A tyrosine on a strand of the target, a DUF1877 family protein from Bacteroidota, marks this binding site, offering both an aromatic ring and a hydrogen-bonding hydroxyl among the surrounding loops. The binder was an 82-residue minibinder. Every structure and outcome described here came from computer predictions of the complex, with nothing measured.

Target sequence: MSMIGILLRVTAIELEAFRTDSSLLIEKLNNEEEPNLIDIDKAWAGIIFLIDKQTIYDGPDSILFGRRVIDRKQDLGYGPAYYFIPDQVKESNERILRISEEELRNNYDAKAMMEAEVYPEIWEDEEAGFNYLLSFFKKVQSFYAKASSNNEAIITFLN

Starting binder: MPPKRRLTRVQRFLLVRRLMDIFADEDDEDDEEIRRLIRRLLNEEDEEEFEELMQMALSYFSSPEEAEQFIRQVDRFREEPR

The predicted pose of the binder on its target:
């Protein structure tokens, strides 16, 4: 099974358009050259663990799962799209930008992550697992910095 | 026919998350029962009990389309390799 984390930066105006008519989000996602989209592969649950020092199961809110959905009736693969408004994006960026590689390594805990069944449950190999998460964390970190500087919202979903 | 695959913890989480999203704007007297049911689902480790609780949750759906979408997601999770 492959559940892929997708993040999309959008303007506040675009966000309101998608909330009004979610089919417009599908049109945007069908554009293969969408420059404001990143794919973080299967890394999303592990990244959340390294950032929050908790599993996705310990709380409903994270960088991929929030309280606000675009359209609860729209299924983008493994559920609806969530959105985070520009102020939330800035708050998350403040937290994320300060996290060093060393801090991430200290937060990596193969035993805890395997016992908690952190998706996709590949964490026994600490070198490979950590390097995998670090590479995608850097993409997320850059993505949030860009969204924050542009006063943008972020839309997330699993595909 | 091969046996249905067990739902993984992440799959169960995503299903419960979907229920939370579906019932988030309910604000009537039945909300307490569905909220309690969702909370039990979040903490249930036994697959048979989880399945039973999930079946109970289906009775709260007012939209046949939403119920069908939910059932399709459950079926997809049970049919996919891990």
């Amino acid at each position: 099974m492959s559940m892929i984390g997708i993040l999309l930066r959008v303007t506040a105006i675009e966000l309101e358009a998608f909330r009004t008519d979610s089919s417009l989000l599908i049109e945007k996602l069908n554009n293969e050259e969408e420059p404001n989209l990143i794919d973080i592969d299967k890394a999303w649950a592990g990244i959340i663990f390294l950032i929050d020092k908790q599993t996705i199961y310990d709380g409903p809110d994270s960088i991929l799962f929030g309280r606000r959905v675009i359209d609860r009736k729209q299924d983008l693969g493994y559920g609806p799209a969530y959105y985070f408004i520009p102020d939330q994006v800035k708050e998350s960026n403040e937290r994320i930008l300060r996290i060093s590689e060393e801090e991430l390594r200290n937060n990596y805990d193969a035993k805890a992550m395997m016992e908690a069944e952190v998706y996709p449950e590949i964490w026994e190999d600490e070198e490979a697992g950590f390097n995998y998460l670090l590479s995608f964390f850097k993409k997320v970190q850059s993505f949030y910095a860009k969204a924050s500087s542009n006063n943008e919202a972020i839309i997330t979903f699993l595909n | 026919m091969p046996p249905k695959r067990r739902l993984t913890r992440v799959q169960r989480f995503l299903l419960v998350r979907r229920l939370m999203d579906i019932f988030a704007d309910e604000d009537d007297e039945d909300d307490e029962e569905i909220r309690r049911l969702i909370r039990r689902l979040l903490n249930e480790e036994d697959e048979e009990e989880f399945e039973e609780l999930m079946q109970m949750a289906l009775s709260y759906f007012s939209s046949p389309e939403e119920a069908e979408q939910f059932i399709r997601q459950v079926d997809r999770f049970r049919e996919e390799p891990r």

That tyrosine, the target's Tyr82, hydrogen-bonded to Arg17 and Asp21 on the binder's first helix. Earlier in that helix, Val10, Phe13 and Leu14 covered a hydrophobic patch including the target's Met3, Ile56, Tyr57, Phe65 and Leu158. The binder's fourth helix followed the target loop from Arg72 to Tyr78. Each variant was compared with the parent, meaning the best design up to that point, and all changes were in the binder.

## Variant 1

Incorporating Asp25→Ala + Glu80→Ala was predicted to leave affinity about the same. Both positions lay in loops. Ala25 gave up a salt bridge to the target's Arg72 but still touched it, and Ala80 stayed against the target's Met1. Neither charge appeared essential, and the starting design remained the parent.

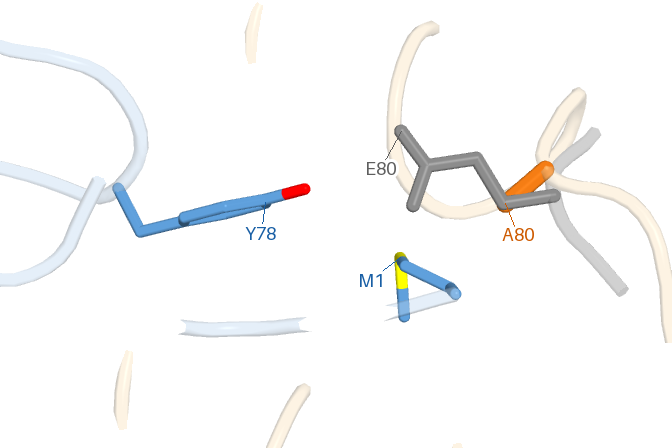
Glu80→Ala near the target's Met1 and Tyr78, with the old side chain gray, the new one orange and target residues blue. Each close-up shows one of several predicted models, with close polar atoms joined by dashes; a bond that most other predictions lack is treated as absent in the text.

## Variant 2

With Arg17→Glu + Ile22→Val, the binder was expected to bind far worse. No reliable arrangement of the complex emerged. Arg17 had hydrogen-bonded to the target's Tyr82 and the backbone of Pro60 and Gly66, whereas Ile22 only grazed the target's Arg72. The charge reversal was the likelier cause, since glutamate cannot donate hydrogen bonds to backbone carbonyls.

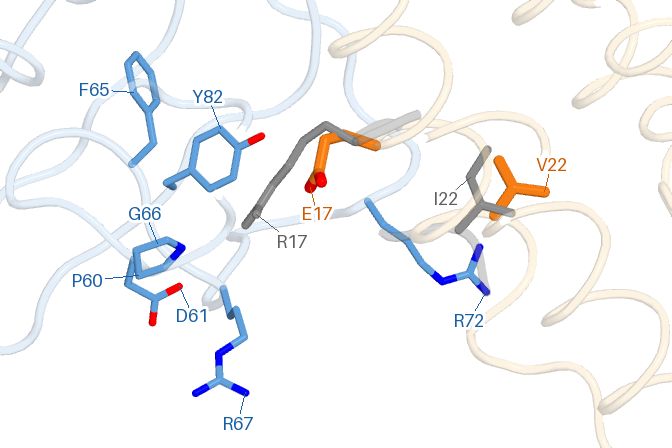
Arg17→Glu + Ile22→Val with the target's Pro60, Gly66, Arg72 and Tyr82.

## Variant 3

What Arg9→Pro + Leu14→Glu + Glu66→Pro did was sharply reduce predicted binding. The binder's placement became uncertain, and any of these changes could have been responsible. Prolines can disrupt helices, here the first and fourth, and Glu14 put a charge where leucine had nestled among the target's Met3, Phe65 and Leu158.

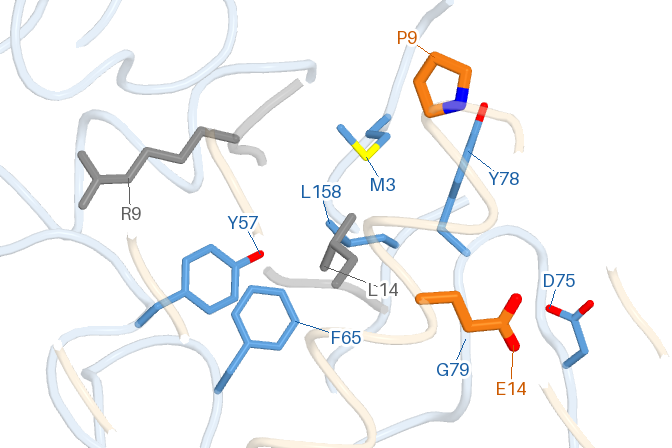
Leu14→Glu and Arg9→Pro with the target's Met3, Tyr57, Phe65 and Leu158.

## Variant 4

Arg17→Glu + Met20→Leu likely disfavored complex formation, according to the prediction. Glu17 found a salt bridge with the target's Arg67 but lost arginine's hydrogen bonds, and Leu20 gave up a marginal contact with the target's Pro60. The binder's Leu14 and Asp21 also let go of the target's Phe65 and Tyr82, respectively. The new ion pair apparently could not replace that network.

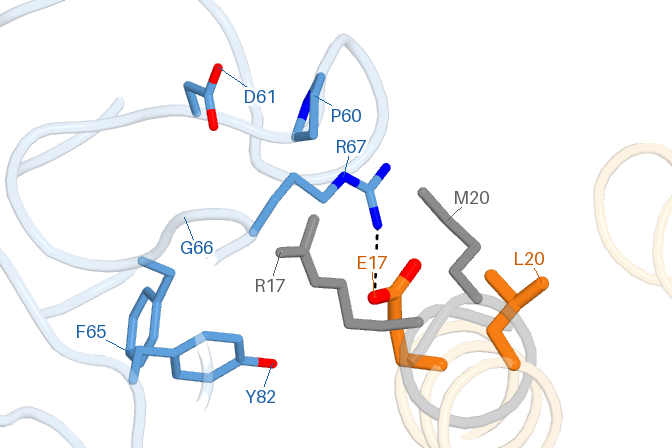
Arg17→Glu + Met20→Leu with the target's Pro60, Gly66, Arg67 and Tyr82.

## Variant 5

Incorporating Leu14→Phe + Glu66→Asp greatly reduced computed affinity. Phe14 kept leucine's partners and added the target's Trp44 and Ile56, while the shorter Asp66 moved its salt bridge from the target's Arg72 to Lys73. However, the binder's Asp21 lost Tyr82, and its Arg17 lost Phe65. The bulkier ring may have displaced the first helix, so additional contacts need not mean a better fit.

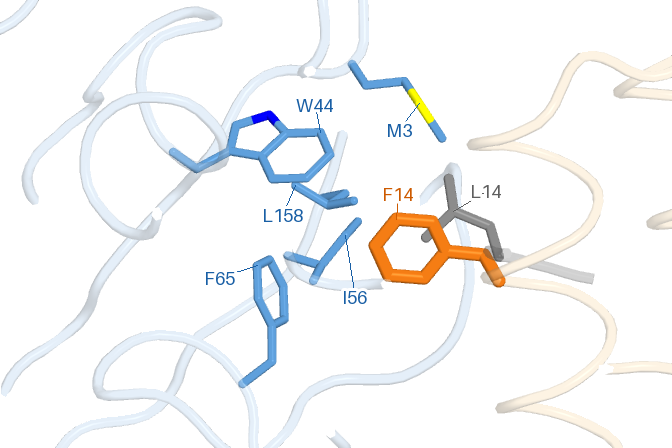
Leu14→Phe among the target's Met3, Trp44, Ile56, Phe65 and Leu158.

## Variant 6

Once Glu66→Arg + Phe77→Ile were made, the binder was modelled to bind worse. Both fourth-helix positions lost steady contact. Arg66 was probably repelled by the target's Arg72 and Lys73, and Ile77 no longer reached the target's Tyr78. A new salt bridge from the binder's Arg9 to the target's Asp58 evidently did not compensate.

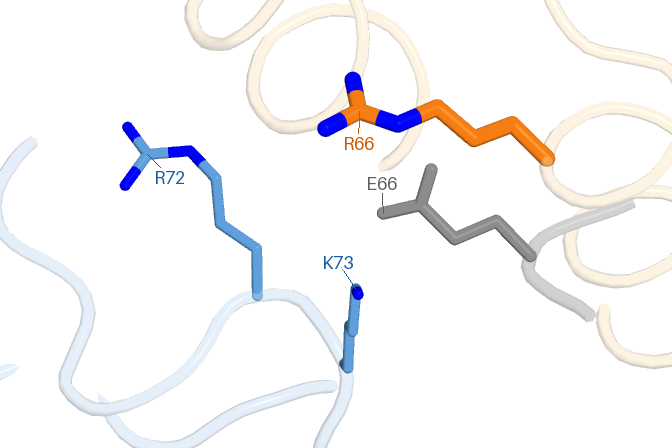
Glu66→Arg beside the target's Arg72 and Lys73.

## Variant 7

The basic effect of Arg17→Gln + Arg18→His + Gln73→Arg was a large drop in predicted binding. Gln17 retained only packing against the target's Tyr82, and His18 lost the hydrogen bond to the target's Arg72 backbone. The binder's Asp21 again parted from Tyr82. Although the new Arg73 paired with the target's Asp75, the shorter side chains on the first helix seemed to cost more.

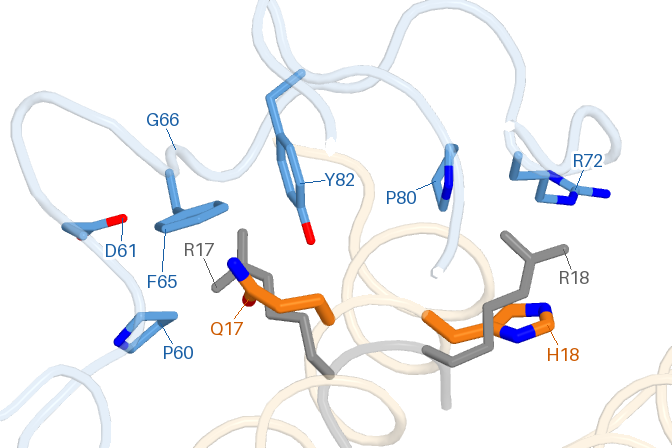
Arg17→Gln and Arg18→His with the target's Pro60, Gly66, Arg72 and Tyr82.

## Variant 8

In the model, Phe13→Val + Phe77→Ile strongly disfavored complex formation. The binder had no dependable docking position. Phe13 had covered the target's Ile56, Tyr57 and Phe65, an area too broad for valine. Since variant 6 had still docked with Ile77, losing the ring at position 13 was probably the heavier blow.

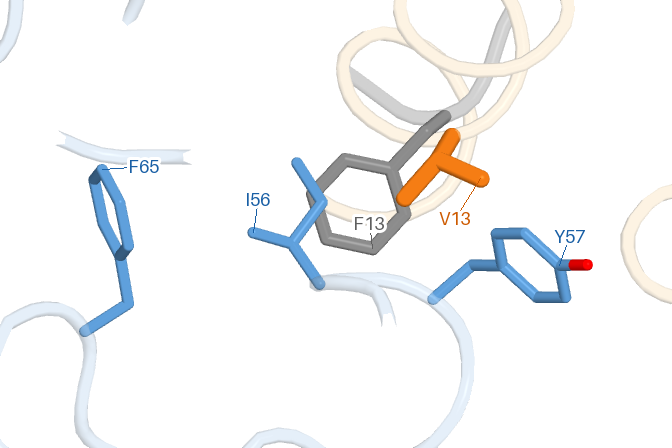
Phe13→Val facing the target's Ile56, Tyr57 and Phe65.

## Variant 9

Incorporating Arg17→Lys + Glu80→Met did not appreciably alter expected affinity. Lys17 made fewer contacts than arginine but still bonded to the target's Gly66 backbone and lay against Tyr82, suggesting that a long, positive donor sufficed. Met80 touched the target's Tyr78 as well as Met1, while the binder's Asp25 lost its salt bridge. The parent was unchanged.

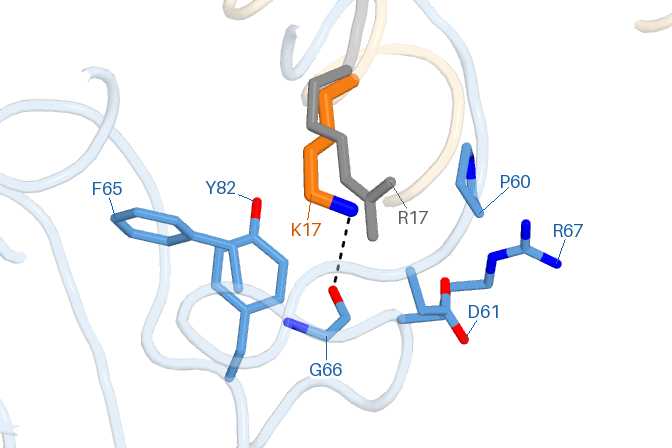
Arg17→Lys near the target's Gly66 and Tyr82.

## Variant 10

With Arg17→Lys + Gln73→Leu, the binder was predicted to bind better. Lys17 kept the hydrogen bond to the target's Gly66 and packed along Pro60, Phe65 and Tyr82. On the binder's fourth helix, Leu73 settled against the target's Tyr78, which glutamine had only brushed. That hydrophobic contact plausibly helped, though neither change was tested alone. Both were carried into the new parent.

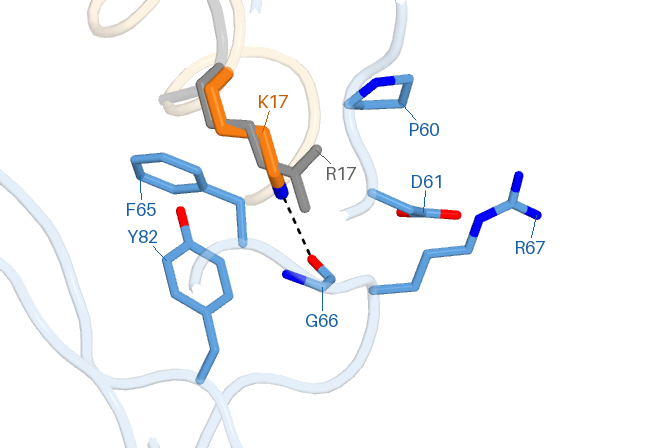
Arg17→Lys with the target's Pro60, Phe65, Gly66 and Tyr82.

## Variant 11

What Phe13→Trp + Arg18→Trp did was cut modelled binding severely. Trp13 reached the target's Trp44 and hydrogen-bonded to the Ile56 backbone, but left Pro60. Trp18 exchanged the bond to the target's Arg72 for packing against Asp75 and Gly79, and the binder's Leu14 lost Phe65. Two large rings together may have unseated the helix.

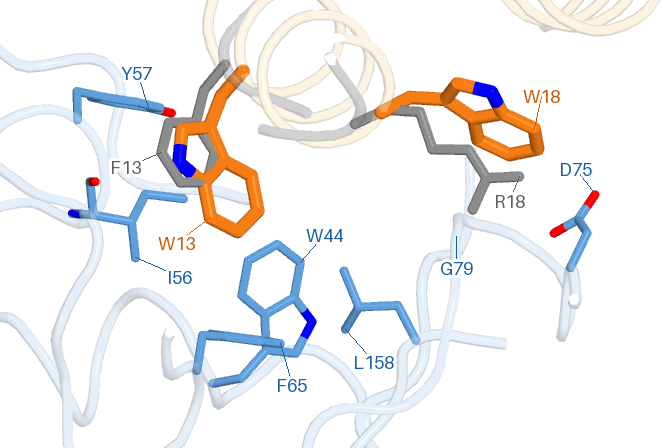
Phe13→Trp + Arg18→Trp with the target's Trp44, Ile56, Asp75 and Gly79.

## Variant 12

Asp21→Ala + Leu42→Arg + Arg76→Lys was computed to disfavor complex formation. Lys76 preserved arginine's contacts with the target's Gly77 and Tyr78, and position 42, on the second helix, made no lasting contact either way. Ala21 still touched the target's Val69 but could not hydrogen-bond to Tyr82, and the binder's Lys17 slipped off Pro60. Removing the carboxylate was the most plausible cause.

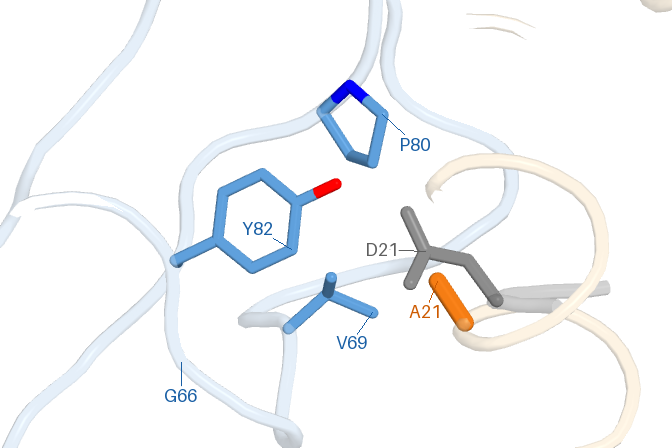
Asp21→Ala near the target's Val69 and Tyr82.

## Variant 13

Incorporating Leu42→Arg + Glu80→Met left predicted affinity roughly where it was. Arg42 only skimmed the target from Tyr57 to Pro60, and Met80 rested on the target's Met1 as glutamate had. These peripheral positions seemed tolerant, and the variant was not adopted.

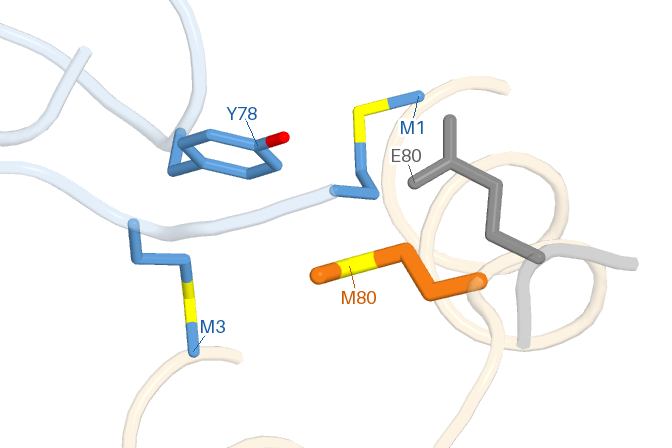
Glu80→Met beside the target's Met1, Met3 and Tyr78.

## Variant 14

Given Phe13→Trp + Arg76→Lys + Glu80→Met, the binder was expected to bind better. Trp13 kept all of phenylalanine's partners, including the target's Pro60, and added a hydrogen bond to the Ile56 backbone, as an indole NH can. Lys76 held the same contacts as arginine, and Met80 extended to the target's Tyr78. Tryptophan may have fitted better here than in variant 11 because Arg18 remained, but credit could not be assigned to one change. All three entered the new parent.

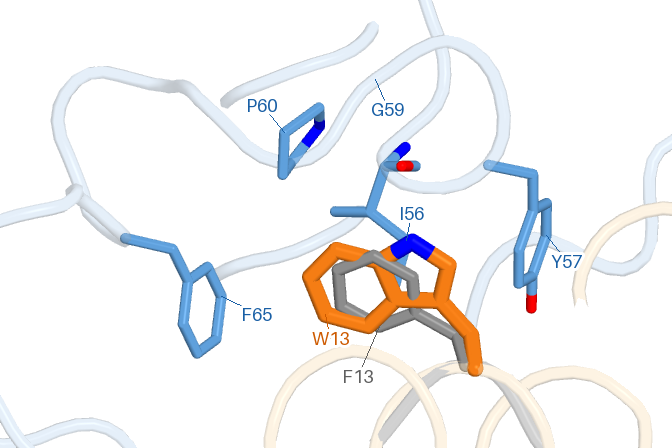
Phe13→Trp with the target's Ile56, Tyr57, Pro60 and Phe65.

## Variant 15

Essentially, Arg18→Trp + Ile34→Val + Ile71→Ala lowered computed binding by a wide margin. Trp18 lost the hydrogen bond to the target's Arg72 and lay on Gly79 and Pro80, while the binder's Trp13 left Pro60. Positions 34 and 71 had no steady contact with the target, but shrinking them may have loosened the binder's own helical packing.

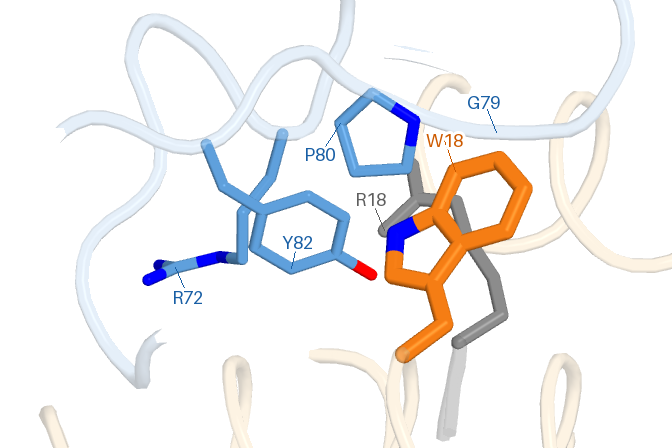
Arg18→Trp near the target's Arg72, Gly79 and Pro80.

## Variant 16

Arg18→Trp + Gln55→Glu + Gln69→Ala likely left complex formation about unaffected, going by the prediction. This time Trp18 packed against the target's Arg72 as well as Gly79 and Pro80. Ala69 lost a hydrogen bond to the target's Lys73 backbone, and Glu55 stayed clear of the interface. Tryptophan at 18 could therefore be tolerated, though the contacts did not fully explain when. The parent was kept.

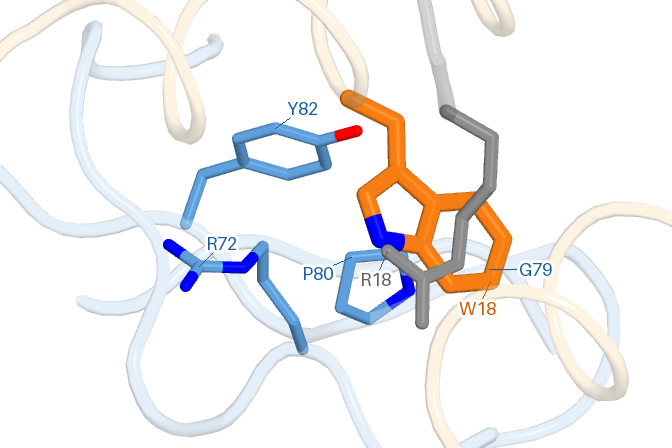
Arg18→Trp with the target's Arg72, Gly79, Pro80 and Tyr82.

## Variant 17

Incorporating Val10→Asp + Arg18→Gln + Glu66→Ala was predicted to reduce affinity greatly. Asp10 hydrogen-bonded to the target's Tyr119 backbone but gave up valine's packing on Met3 and Tyr119 and its backbone bond to Tyr57. Gln18 and Ala66 both lost hold of the target's Arg72. A charge in the hydrophobic patch and a weaker grip on the loop could each have contributed.

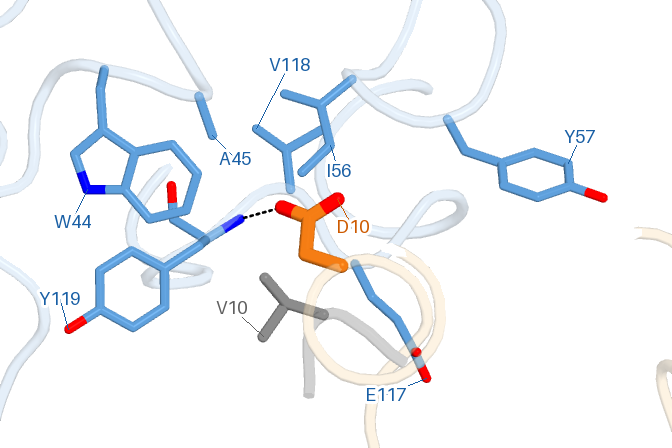
Val10→Asp with the target's Ile56, Tyr57 and Tyr119.

## What the target wants

The best design was variant 14, carrying Phe13→Trp + Arg17→Lys + Gln73→Leu + Arg76→Lys + Glu80→Met. It was predicted to bind far better than the starting design, with a confidently modelled interface.

Final binder: MPPKRRLTRVQRWLLVKRLMDIFADEDDEDDEEIRRLIRRLLNEEDEEEFEELMQMALSYFSSPEEAEQFIRLVDKFREMPR

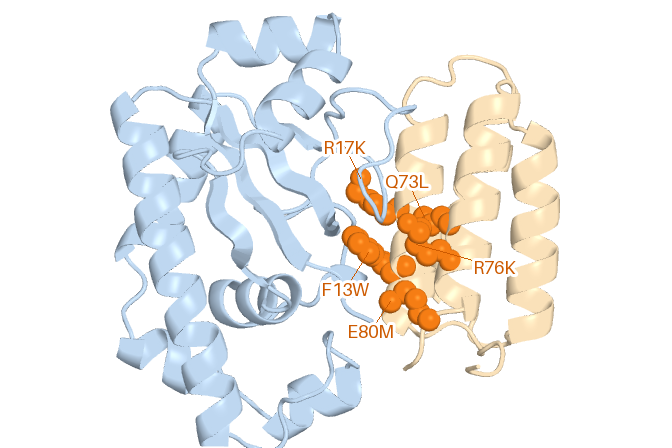
The whole final complex, with the target pale blue, the binder pale orange and side chains that differ from the start as orange spheres.

The predictions favored a first helix fitted closely to the target's hydrophobic patch, with valine at binder position 10, a large aromatic at 13 and leucine at 14. Beside these, they favored lysine or arginine at 17 to reach the target's Gly66 backbone, and aspartate at 21 to hydrogen-bond to Tyr82. Arginine was the safest choice at 18.

On the binder's fourth helix, they favored glutamate at 66, facing the target's Arg72 and Lys73, and hydrophobic Leu73 and Phe77 against the target's Tyr78. Binder position 76 accepted lysine or arginine, and loop positions 25 and 80 were forgiving.

Because changes always came in combination, individual preferences remain inferences. The predictions argued against acids at 10, 14 or 17, glutamine at 17, a small side chain at 13, extra bulk at 14, a positive charge at 66, prolines in the contacting helices, and new contacts gained at the expense of the hydrogen bond from Asp21 to the target's Tyr82.